Substitutions in a nanobody against a putative acyl carrier protein

The target was a putative acyl carrier protein from Bacillota.

Target sequence: MENKEKVREIVEEIVEMEDFADDAKFIELFEFDSMLILELVSQLERTFNIVIPEEEYPNLQSLNDIYRVIDQQLSA

Starting nanobody, numbered sequentially along the chain rather than by an antibody scheme: QVQLVESGGGLAQAGGSLRLSCAASGRIPDNQIIAWFRQPPGKEREFVAAGLWDRTYAYYADSVKGRFTISRDNAKNTVYLQMNSLKPEDTAVYYCAADSGTRRSARRRFDYWGQGTQVTVSS

A model of the two together, with the target as the first chain:
Amino acid sequence: MENKEKVREIVEEIVEMEDFADDAKFIELFEFDSMLILELVSQLERTFNIVIPEEEYPNLQSLNDIYRVIDQQLSA
Amino acid sequence: QVQLVESGGGLAQAGGSLRLSCAASGRIPDNQIIAWFRQPPGKEREFVAAGLWDRTYAYYADSVKGRFTISRDNAKNTVYLQMNSLKPEDTAVYYCAADSGTRRSARRRFDYWGQGTQVTVSS
């Protein structure tokens, strides 16, 4: 739960939008491009002290996707 | 905290190639964003490409996608911009830049900039 709150805070700060559903696709909510992916990965790795595999970058398309990827790296 | 120095600019013919270098001094976090910008003569500085310091994943402006590629040499603490199929429109001073490495408040910001290297592409 705390990790999901941190993830949401990071995403909301980057996109300047809040109150979107965990399963909402970012491309449907706001302008979503590879630069946003870079910002997400940079902030997530620093916050959780993890390394996100590059193959996951295209998969970071909703909060649920990010929760899954973060949980995988923390559970290693 | 980081100093960036570009090199590798010069004169090329249209259709040719150049490789720019962005050498960093000081410690670079692996997940710091590194970007390339350019300023054509008489125009505003514009985005070219960005990636993370130690990764191959990158974002490219539409005008250079498929022609330019970011790469790295960790032993030399250097990021490269490989520029292929050069066009006269690619003529510009090219800059590398890095973000602050801190948590963002929702805006893209680059705090560290190199001095620039001139690229000139003749027809």

All structures and effects on binding described here were predicted by computation, not measured in a laboratory.

Design 1 combined R55->F/R108->W, in CDR2 and CDR3, and was predicted to be severely damaging. In the starting nanobody, R55 formed a salt bridge with target E45, lay against E54 and hydrogen-bonded to target Y57. Binder R108 paired with target D33 and rested on M35. The variant could not be placed reliably on the target. Removing positive charges that faced acidic residues was a plausible cause, although the cost could not be divided between the substitutions. The starting nanobody remained the incumbent, meaning the best design so far.

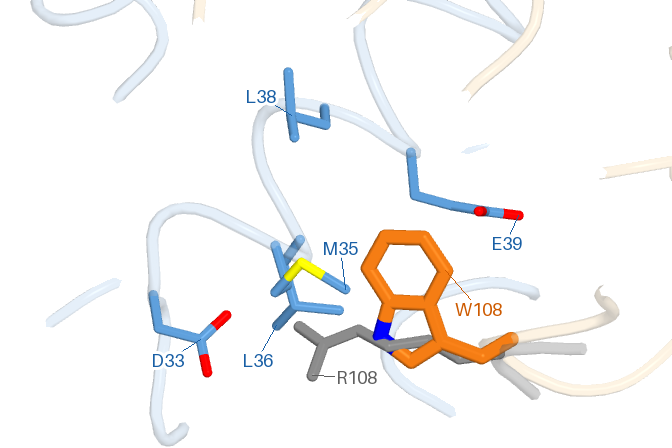
R108->W near target D33, M35, L36, L38 and E39, with the old side chain in gray, the new one in orange and target residues in blue. Here and below, any dashes link polar atoms that lie close in one sampled model; a bond that most other predictions lack is treated as absent in the text.

Design 2 made the CDR2 substitution W53->F, which was predicted to be beneficial. Neither ring kept a steady contact with the target, so direct interactions did not explain the gain. Elsewhere, binder R107 began to pack against target I14, and the smaller ring may have acted indirectly by changing how the loops settled. This design became the incumbent.

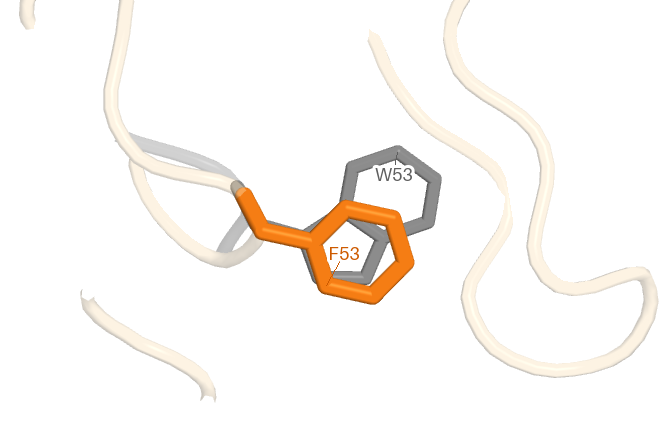
W53->F, with no target residue near enough to be drawn.

Design 3 introduced Y57->A in CDR2 and was predicted to destabilize the complex. The binder's tyrosine had lain across target S34, I37, L38 and Y57, with a hydrogen bond to S34 and another from its backbone to E54. With alanine, no dependable binding arrangement emerged. A methyl group probably could not cover the largely nonpolar patch that the ring had occupied, and the tyrosine was kept.

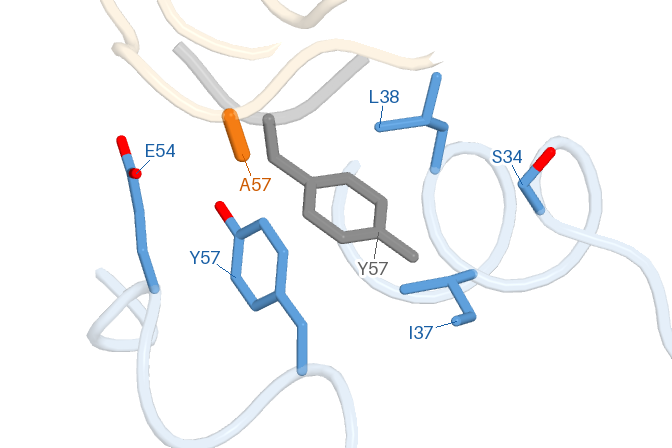
Binder Y57->A beside target S34, I37, L38, E54 and Y57.

In design 4, the CDR1 substitution I33->F was predicted to be deleterious. The incumbent's isoleucine touched target E39 and S42, whereas phenylalanine touched M35, L38 and E39. Binder R103 also gained salt bridges to target E9 and E13. These apparently favorable contacts did not account for the result, though a rigid ring may have been too bulky for the site. The incumbent was unchanged.

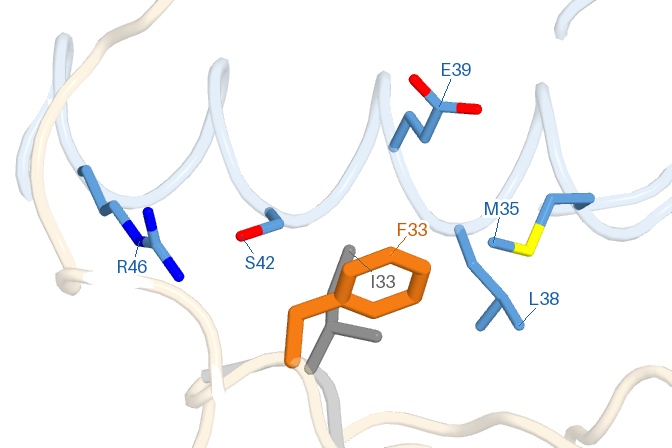
I33->F among target M35, L38, E39, S42 and R46.

Design 5 carried I33->L, and this was predicted to be advantageous. Leucine exchanged the contacts with target E39 and S42 for packing on the hydrophobic M35 and L38. In CDR3, R107 gained a salt bridge to target D33 and a contact with L36, and F110 settled on M35, while R108 lost a salt bridge to E39. Phenylalanine had also reached M35 and L38, so touching them was not enough. Leucine's moderate size and branching farther from the backbone presumably gave the better fit. The new incumbent held L33 and F53.

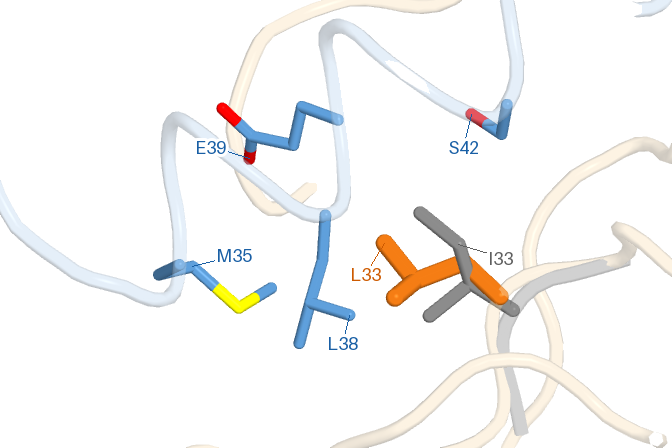
I33->L with target M35, L38, E39 and S42.

Design 6, L33->I/R55->G/T102->G, changed each of the CDRs and was predicted to be very harmful. It undid the leucine that packed on target M35 and L38, removed the arginine that engaged target E45, E54 and Y57, and replaced a threonine whose backbone bonded to target Q43 and R46. No trustworthy placement was found. The lost salt bridge and the flexibility of the added glycines could both have contributed, but no single substitution could be blamed. None was retained.

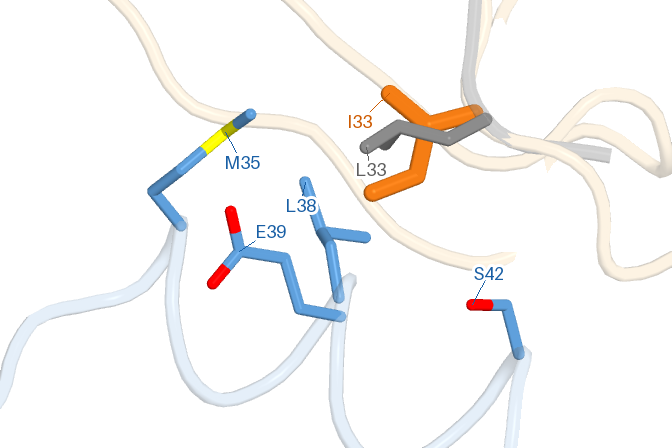
L33->I near target M35, L38, E39 and S42, with the variant superimposed on the earlier design's pose.

For design 7, R104->K in CDR3 was predicted to be neutral. Arginine had packed against target E13 and formed a salt bridge with it. Lysine kept the salt bridge without the packing, which suggested that the guanidinium group offered nothing special at this position. With no gain, the incumbent stayed.

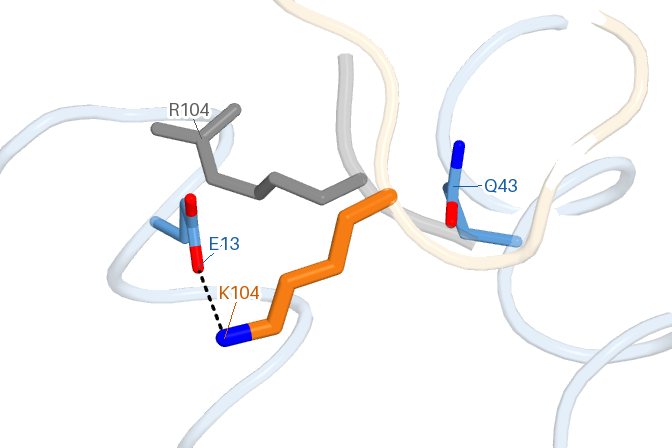
R104->K beside target E13 and Q43.

Design 8 tested T56->N in CDR2, a substitution predicted to destabilize the complex greatly. Threonine had hydrogen-bonded to target E54 through both its backbone and its side chain, and the variant had no reliable position on the target. Asparagine can also donate hydrogen bonds, so polarity alone did not explain the loss. Its different backbone preferences may have disturbed the loop facing E54. It was discarded.

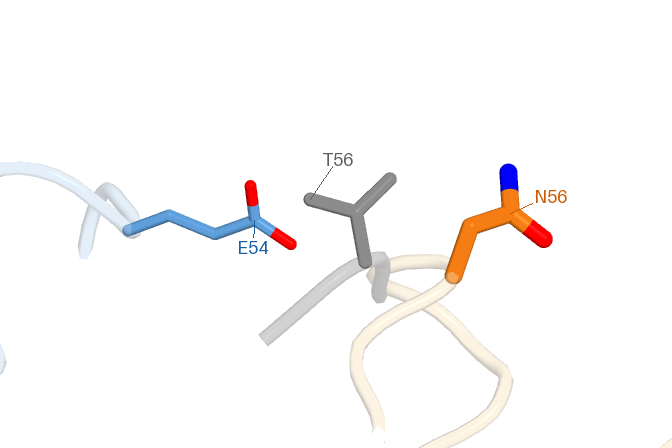
T56->N next to target E54.

Design 9 paired T56->Y/R108->Y and was predicted to be helpful. Binder Y56 kept the backbone hydrogen bond to target E54 but not the side-chain one, indicating that the threonine hydroxyl was dispensable in this setting. Binder Y108 replaced the salt bridge to target D33 with a hydrogen bond, while preserving the packing on M35 and the backbone bond to E39. A tyrosine could suit that spot by offering a ring to the methionine and a hydroxyl to the aspartate.

Elsewhere, binder Q32 gained a hydrogen bond to target R46, L33 reached E39 and the framework residue F47 met M35, while T102 lost its backbone bond to R46. Neither tyrosine was tested alone, so the credit belonged to the pair, and both entered the incumbent.

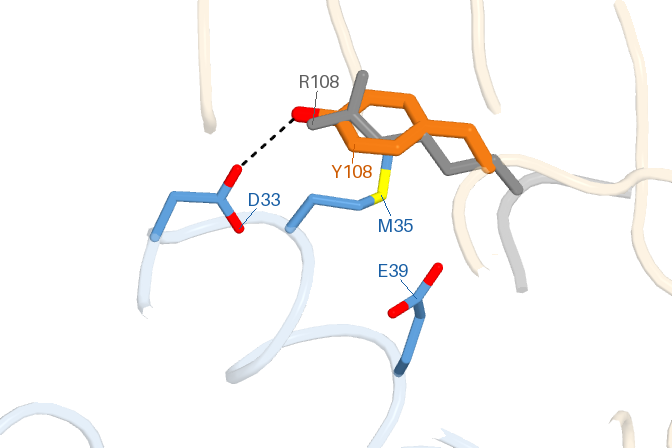
R108->Y with target D33, M35 and E39.

With L33->P, design 10 was predicted to be highly deleterious. Leucine had been packing on target M35, L38 and E39, and the proline variant yielded no credible arrangement of the complex. Proline has a shorter reach, lacks a backbone NH and restricts the chain, so it probably both removed packing and distorted CDR1. Leucine stayed.

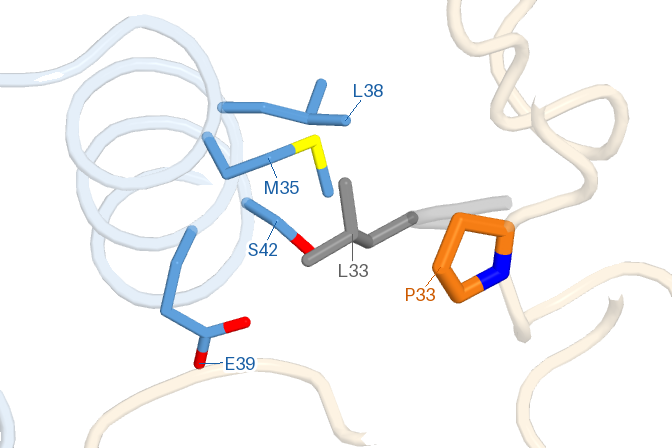
L33->P near target M35, L38, E39 and S42.

Design 11 joined Y57->A/R104->K and was predicted to be strongly damaging. Binder A57 kept the backbone bond to target E54 and a contact with target Y57, but lost the hydrogen bond to S34 and the packing on S34, I37 and L38. Binder R104 had only grazed target E13 and I14 in this incumbent, and lysine only grazed E13. Given the separate outcomes in designs 3 and 7, the missing ring was the likelier cause. The incumbent stood.

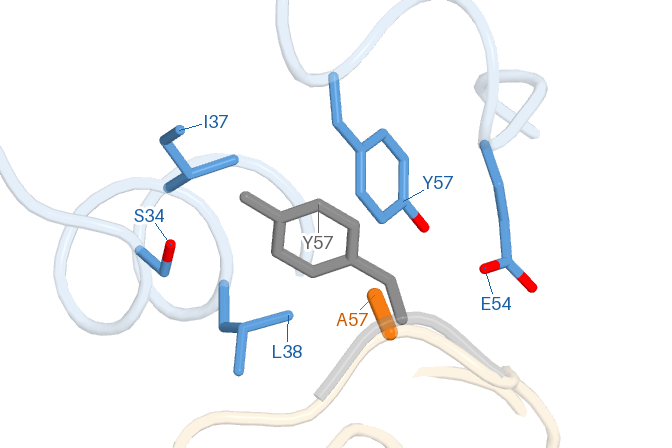
Binder Y57->A facing target S34, I37, L38, E54 and Y57.

Design 12 comprised Y57->A/Y59->S/T102->G and was predicted to be harmful. Alanine again gave up the contacts with target S34, I37 and L38. In the same loop, S59 kept the tyrosine's packing on target S34 and M35 and added hydrogen bonds to S34 and the M35 backbone. Binder G102 preserved the backbone bond to target Q43. Elsewhere, binder L33 lost its contact with target L38, and Y108 its backbone bond to E39. The penalty was smaller than in design 11, perhaps because serine partly compensated, though this was not isolated. The design was set aside.

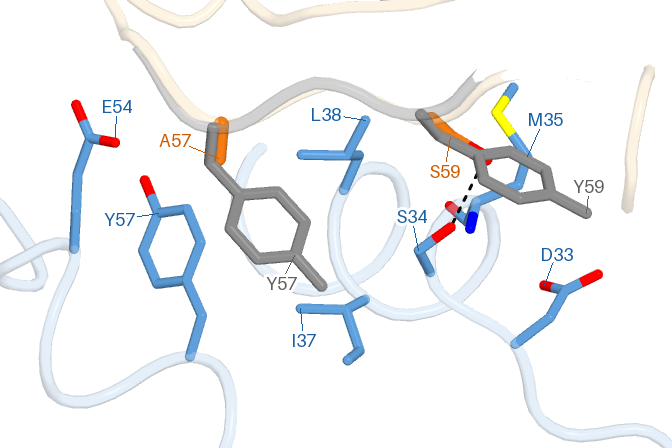
Binder Y57->A/Y59->S with target D33, S34, M35, I37, L38, E54 and Y57.

In design 13, A106->R in CDR3 was predicted to be tolerated, with no clear gain. Alanine had sat at the fringe of target E13, I14 and E16, and the longer arginine packed on E16 and formed a salt bridge with it. Binder R107 gained a hydrogen bond between its backbone and that of target I14, but L33 lost its contact with target L38 and G101 its backbone bond to R46. These changes may have cancelled out, or a peripheral salt bridge may have been worth little. Alanine was kept.

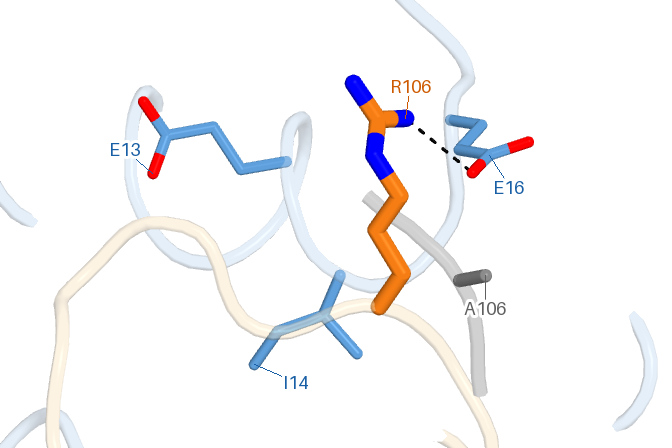
A106->R near target E13, I14 and E16.

Design 14 made R104->H, which was predicted to be harmless but no improvement. Arginine had made only glancing contact with target E13 and I14, and histidine merely brushed E13. That a mostly uncharged ring served about as well suggested that this position contributed little. The incumbent did not change.

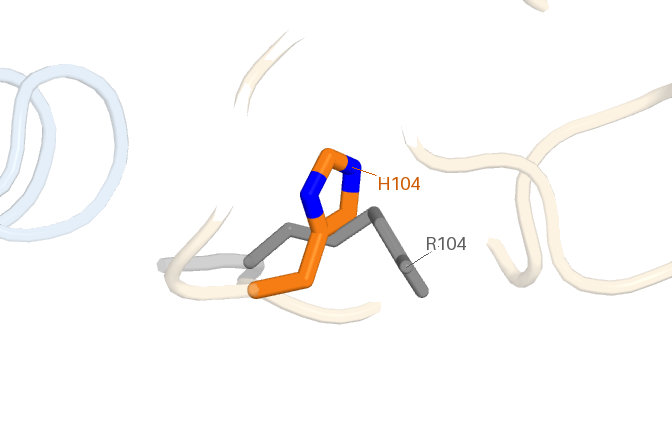
R104->H, with no target residue within drawing range.

Design 15 brought together Y59->S/G101->I/R104->K and was predicted to stabilize the complex. As in design 12, binder S59 hydrogen-bonded to target S34 and the M35 backbone while staying packed against both, this time with binder Y57 intact. Its short side chain plausibly put a hydroxyl where the tyrosine's could not sit. In CDR3, I101 gave up glycine's backbone bond to target R46 and made only slight contact there, and K104 packed on target E13.

Around these sites, binder S100 took up a backbone bond to target R46, D99 hydrogen-bonded to S42 and L52 packed on S42. Binder Q32 lost its bond to target R46, and binder Y57 its bond to S34. Lysine had been neutral alone on an earlier incumbent, which pointed toward S59 or I101 without separating them. All three substitutions were carried forward.

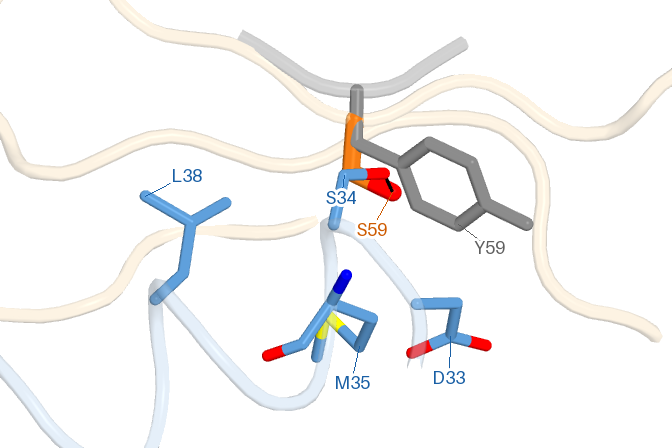
Y59->S beside target D33, S34, M35 and L38.

Design 16, L33->I/S59->Y/Y108->R, restored three starting residues and was predicted to be markedly deleterious. Binder I33 touched target M35 and S42 in addition to leucine's L38 and E39. Binder Y59 still packed on target S34 and M35 but lost the serine's hydrogen bonds. Binder R108 lay against target M35 and E39, without the backbone bond to E39 or its original salt bridge to D33.

Binder N31 and I101 gained contacts with target R46, and binder Y57 regained its bond to S34, while F47 left target M35 and D99 lost its bond to S42. Broader contact at position 33 was evidently no guarantee of a better design, although the penalty could not be assigned to any one reversion. The incumbent was retained.

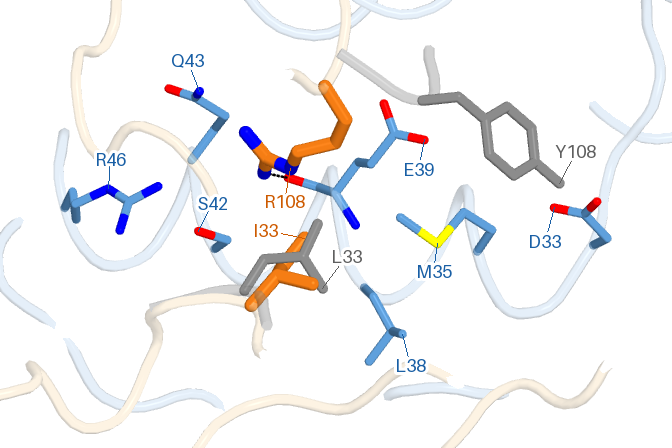
L33->I/Y108->R among target D33, M35, L38, E39, S42, Q43 and R46.

Design 15 was the best overall. It carried I33->L/W53->F/T56->Y/Y59->S/G101->I/R104->K/R108->Y, had a confidently modelled interface and was predicted to bind far better than the starting nanobody.

Final sequence: QVQLVESGGGLAQAGGSLRLSCAASGRIPDNQLIAWFRQPPGKEREFVAAGLFDRYYASYADSVKGRFTISRDNAKNTVYLQMNSLKPEDTAVYYCAADSITRKSARYRFDYWGQGTQVTVSS

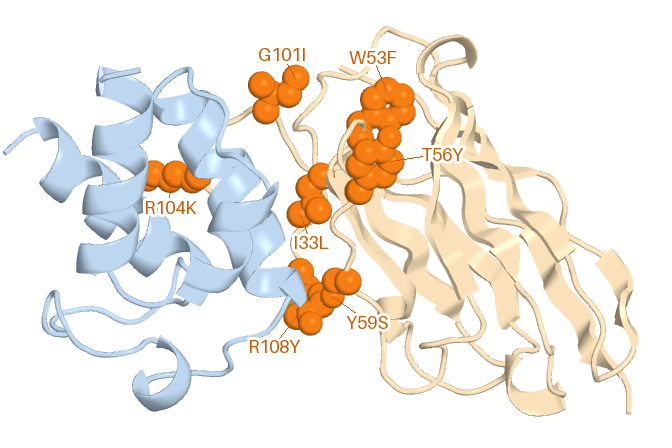
The whole final complex, with the target in pale blue, the binder in pale orange and side chains that differ from the start as orange spheres.

Taken together, the predictions favored a binder that covered the hydrophobic helix face around target M35, I37 and L38. The best-supported choices were a large ring at binder position 57, where tyrosine outperformed alanine, and a medium aliphatic side chain at 33, where leucine outperformed isoleucine, phenylalanine and proline. Binder F47, A50, Y108 and F110 surrounded target M35, and L52 packed on L38, V41 and S42. A small hydroxyl at 59 and tyrosines at 56 and 108 were favored as parts of combinations, and phenylalanine at 53 helped without steady contact.

Around that core, the modelled interface matched charges: binder R55 with target E45, D99 with R46, and R107 with D33 and E39. The backbone of binder positions 56 and 57 held target E54. Of those charged residues only R55 was replaced, always with other substitutions and both times with a large predicted loss, so keeping it was the cautious choice. The predictions argued against alanine at 57, asparagine at 56, and proline or phenylalanine at 33, and they showed little to gain from swapping side chains at 104 or adding a charge at 106.